# Varying a minibinder against ATP synthase subunit delta

A methionine sits among leucines, serines and charged residues on a patch of helices and loops in ATP synthase subunit delta from Cytophagales. This patch is the target site for a 68-residue helical minibinder.

Target sequence: MSAYKVASRYAKSLLELAVEKKELDQVKLDMTTVLSLNAGDSSFSDMVKSPVISSDKKLAVLKSLIGKNASALTLKFFDLVVEKGRTGFLPDMATAFLRLYNDHLGIQTAEVVSTIQLDEDLRTSFKEIVKEVSGKNKVNLIEKIDPNLIGGFVLKIGDKQLDESIKSKLQQLHLDLTQNLYEKKY

Starting binder: GLSPSEREYREIERRILVYYLPSIKARLIRQVYEAAEAAGGTPRAREEARRALETIEENFSLAMRAAN

Each design below modifies the best design so far and is compared with it. All structures and outcomes come from computation, and none from experiment. Substitutions are always in the binder, and target residues are identified as such.

## 1. R27→N

Q: Would R27→N disrupt predicted binding to the target?

A: No, it greatly enhances predicted binding and is carried forward. On the binder's first helix, R27 hydrogen-bonds to the backbone of target S36, L37 and A39 and forms a salt bridge with target D41. Asparagine makes just a hydrogen bond to that aspartate, but binder I24 now reaches target L37, and binder L28 meets target S36 and L37. The shorter side chain may let the helix settle closer.

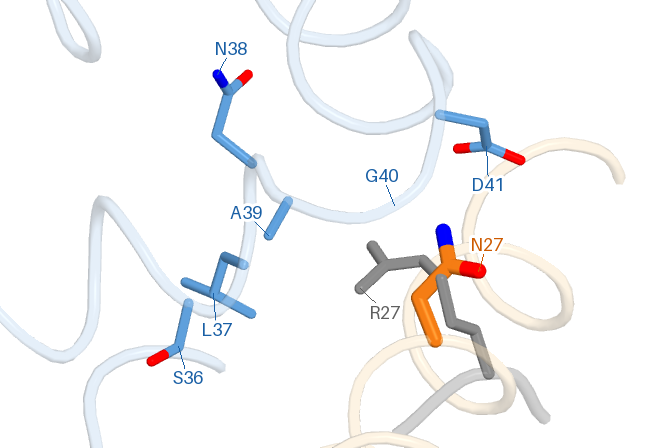
R27→N beside target S36 to D41, with the old side chain gray, the new one orange and target residues blue. In every panel, a dashed line is a polar contact in that particular model; the text goes by what most predictions agree on, which may be fewer bonds.

## 2. N59→S

Q: Does N59→S sacrifice predicted binding strength?

A: Yes, a great deal of predicted strength is sacrificed. On the second helix, N59 only grazes target S64 to G67, and serine does much the same. A salt bridge between binder E58 and target K68 disappears, but the contacts do not clearly explain so large a drop.

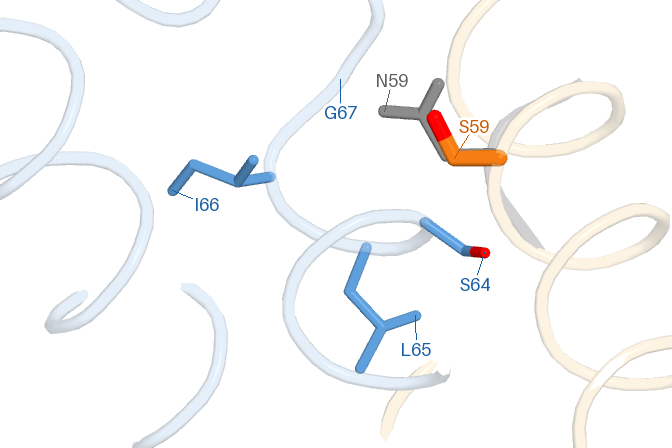
N59→S near target S64, L65, I66 and G67.

## 3. A63→N

Q: Does A63→N make the modelled binder–target association less stable?

A: Yes, it becomes far less stable in the model. A63, on the second helix, rests against target L65. The variant cannot be placed reliably, so its contacts are unknown, but a larger, polar group probably fits this nonpolar spot poorly.

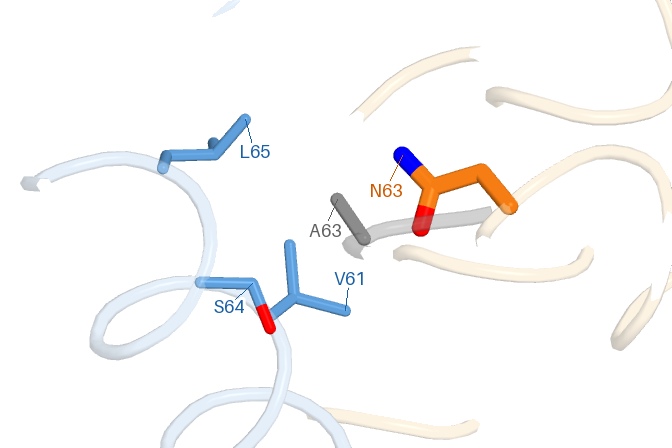
A63→N laid onto the earlier pose, with target V61, S64 and L65.

## 4. E13→G

Q: What is E13→G expected to do to binding?

A: Likely nothing, and E13 stays. This first-helix glutamate lies against target I53 and K57 and hydrogen-bonds to target S54, whereas glycine merely brushes target V52 and I53. The glutamate's contacts apparently bring little net benefit. Binder E58 loses its salt bridge here too, so that loss alone is unlikely to explain design 2.

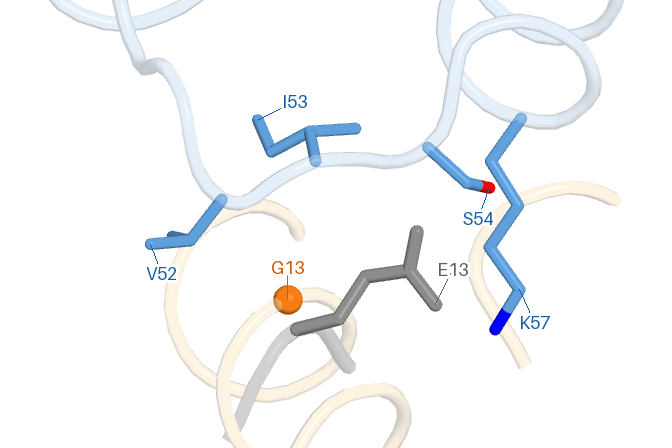
E13→G with target V52, I53, S54 and K57.

## 5. T55→L/N59→R

Q: Would T55→L/N59→R disrupt predicted binding?

A: Yes, predicted binding is badly disrupted. Position 55, on the second helix, has no lasting target contact with either side chain. R59 gains packing against target L65 and G67, while binder E58 loses its salt bridge. Design 2 casts suspicion on replacing N59, but the two substitutions are not separated here.

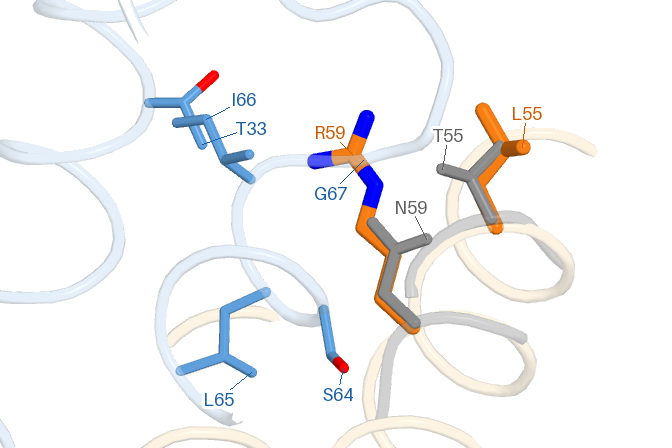
T55→L/N59→R with target T33 and S64 to G67.

## 6. E13→F

Q: Does E13→F sacrifice computed binding strength?

A: Yes, computed strength falls sharply. No trustworthy placement emerges once phenylalanine replaces the glutamate beside target I53, S54 and K57. Since glycine is tolerated, the ring's bulk is a likelier cause than the missing hydrogen bonds.

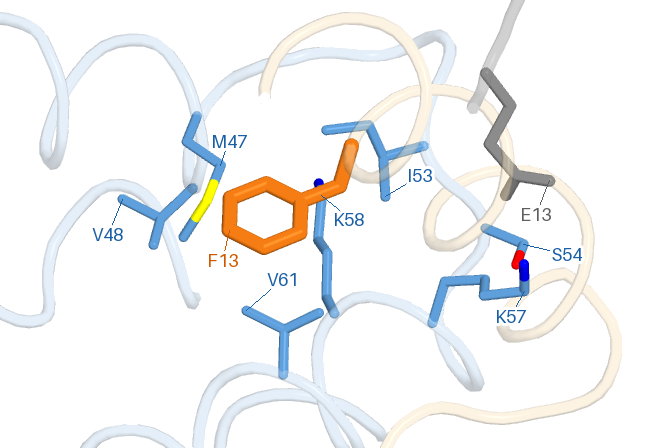
E13→F laid onto the earlier pose, near target M47, I53, S54 and K57.

## 7. A39→Y

Q: Does A39→Y make the predicted association less stable?

A: No, predicted stability is about the same, and the alanine stays. Binder A39, late in the first helix, makes a backbone hydrogen bond to target Q117, outside the main site. Tyrosine holds no persistent contact, which suggests that this bond matters little.

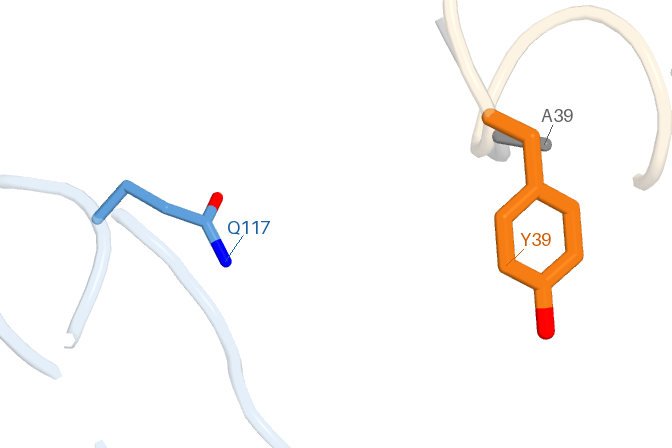
A39→Y with target Q117.

## 8. I24→E/A39→Y

Q: What is I24→E/A39→Y expected to do to binding?

A: Likely diminish it greatly. I24, midway along the first helix, nestles among target L37, S43, F44 and M47, and the variant has no dependable pose. Because A39→Y alone changes little, I24→E is the probable cause, presumably by putting a charge into a largely hydrophobic pocket.

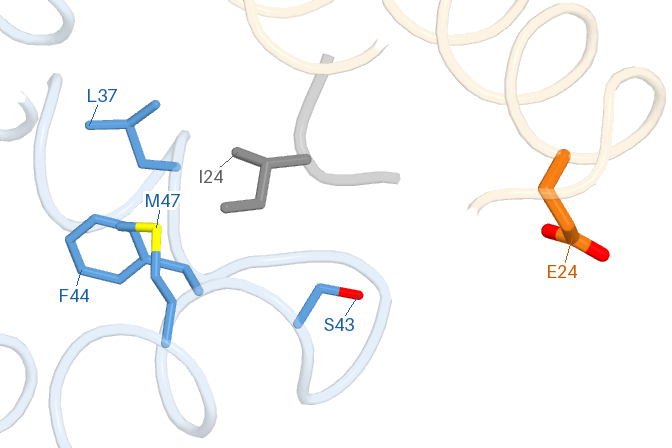
I24→E laid onto the earlier pose, with target L37, S43, F44 and M47.

## 9. I16→T

Q: Would I16→T disrupt modelled binding?

A: No, it enhances modelled binding and is carried forward alongside N27. Both side chains lie against target V52 and I53 from the first helix, so the contacts do not explain the gain. Threonine keeps isoleucine's branched shape while being smaller and more polar, which may suit the edge of this target loop.

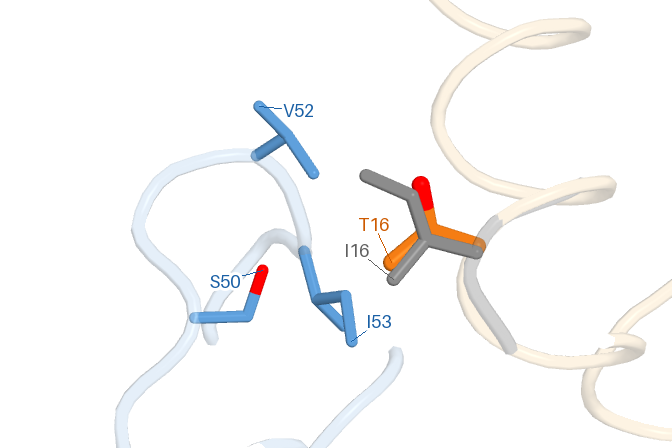
I16→T with target S50, V52 and I53.

## 10. K25→R/L62→A

Q: Does K25→R/L62→A sacrifice predicted binding strength?

A: No, predicted strength is preserved, though neither substitution is kept. Position 25, on the first helix, does not steadily engage the target as lysine or arginine. Position 62, on the second, only skims target S64 before and after. Both seem peripheral.

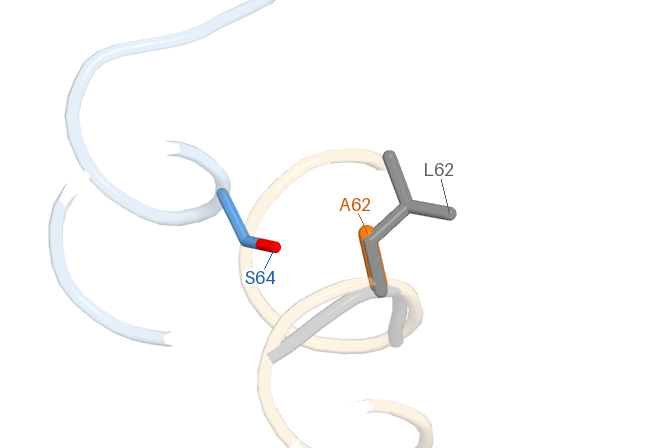
L62→A with target S64.

## 11. T16→D

Q: Does T16→D make the computed association less stable?

A: Yes, the computed association becomes less stable. Aspartate keeps threonine's contacts with target V52 and I53 and even adds a hydrogen bond to target S50. Holding a charge against two nonpolar side chains may cost more than that bond returns.

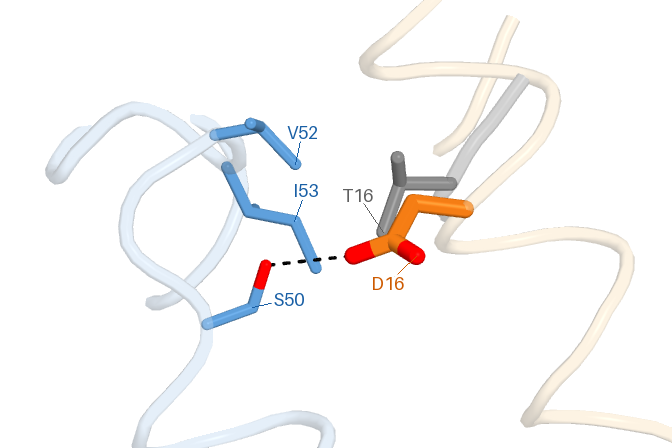
T16→D with target S50, V52 and I53.

## 12. L17→M/Y20→F

Q: What is L17→M/Y20→F expected to do to binding?

A: Likely diminish it. On the first helix, L17 touches target M47, I53 and V61, and methionine trades the M47 contact for target K57. F20 retains tyrosine's packing against target S43, D46 and M47 but lacks its hydroxyl. Either substitution, or both, could be responsible.

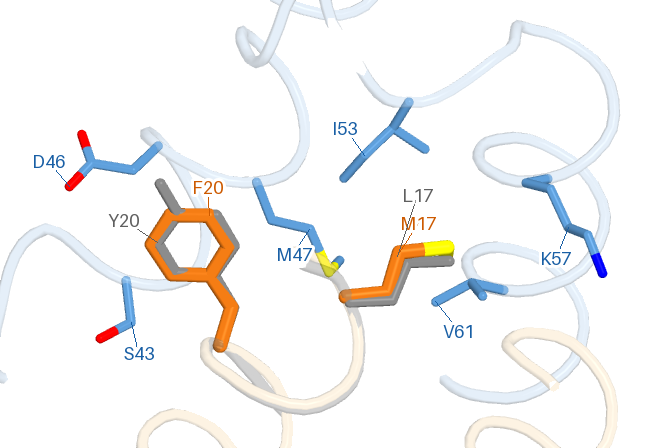
L17→M/Y20→F with target S43, D46, M47, I53, K57 and V61.

## 13. I12→R/S23→R

Q: Would I12→R/S23→R disrupt predicted binding?

A: No, it enhances predicted binding, and both first-helix substitutions are carried forward. I12 has no steady partner, whereas R12 reaches target V52, which binder T16 stops touching. Position 23 only grazes the target, at D41 and S43 as serine and at S43 as arginine. Arginine's long reach may help at position 12, but neither substitution is tested alone.

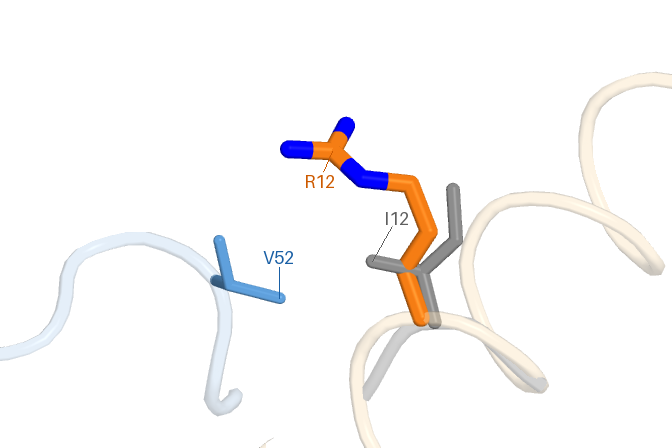
I12→R with target V52.

## 14. R12→E

Q: Does R12→E sacrifice modelled binding strength?

A: No, modelled strength is preserved, and R12 stays. Glutamate leans on target V52 as arginine does. Since reversing the charge changes little, the contact probably relies on the carbon stem that both side chains share.

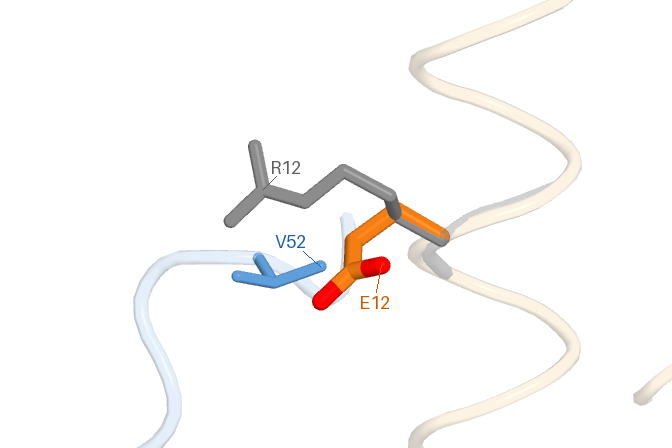
R12→E with target V52.

## 15. R12→Y/N27→F

Q: Does R12→Y/N27→F make the predicted association less stable?

A: Yes, predicted stability drops. Y12 still touches target V52. F27 exchanges the hydrogen bond to target D41 for packing against target A39 and G40, and binder Q31 loses its hold on target S36. As with the original arginine, bulk at position 27 may keep the helix away, although Y12 could also contribute.

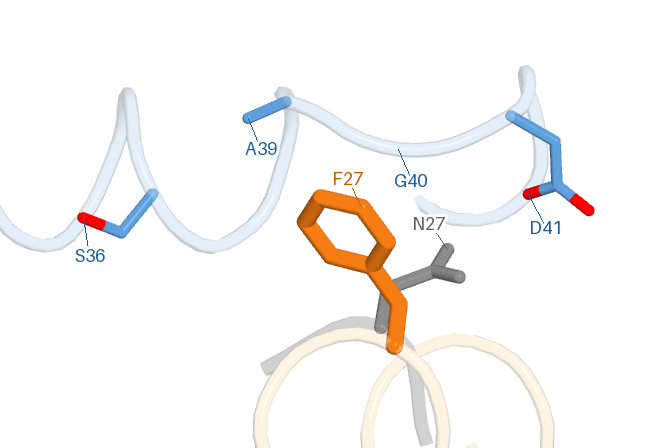
N27→F with target S36, A39, G40 and D41.

## 16. R12→Y/Y20→Q

Q: What is R12→Y/Y20→Q expected to do to binding?

A: Likely diminish it. Y12 again maintains contact with target V52. Q20 hydrogen-bonds to target S43 and still meets target M47, but no longer covers target D46, and binder L21 also parts from target M47. Losing the broad ring at position 20 is a plausible cause, though R12→Y is never tested alone.

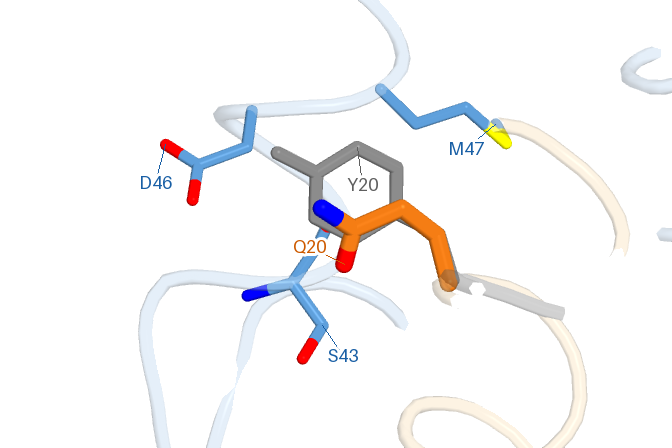
Y20→Q with target S43, D46 and M47.

## What this target wants from a binder

The best design overall is design 13, which carries I12→R/I16→T/S23→R/R27→N and is predicted to bind far better than the start.

Final sequence: GLSPSEREYRERERRTLVYYLPRIKANLIRQVYEAAEAAGGTPRAREEARRALETIEENFSLAMRAAN

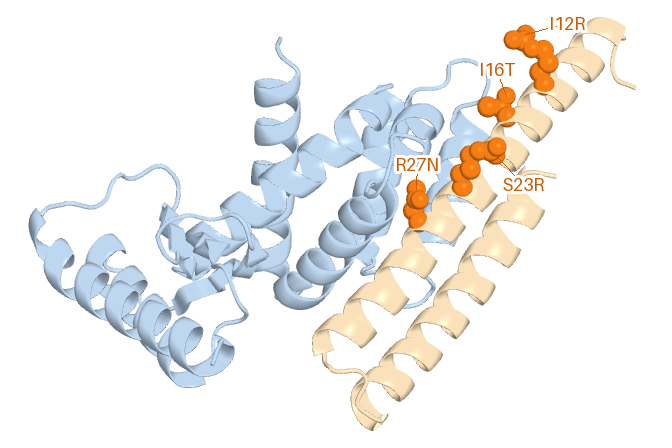
The final complex, with the target pale blue, the binder pale orange and side chains that differ from the start as orange spheres.

The predictions favor a hydrophobic core in which binder L17, Y20, L21 and I24 surround target M47, while binder L28, F60 and A63 cover target L37 and L65. They support a nonpolar side chain at binder position 24 and a small one at 63. Leucine at 17 and tyrosine at 20 also look worth keeping, though that evidence comes from paired substitutions.

Around this core, the predictions favor compact, neutral, polar binder residues: asparagine at 27 beside target D41, asparagine at 59 beside target L65, and threonine at 16 beside target I53. Arginines at 12 and 23 help as a pair, and glutamate serves about equally at 12. The substitutions tried at 25, 39 and 62 appear to matter little.

The predictions disfavor a negative charge at binder position 16 or 24, a bulky ring at 13, replacement of N59 and, probably, large side chains at 27. An added hydrogen bond does not guarantee better predicted binding, and the fit of each side chain appears to count for more.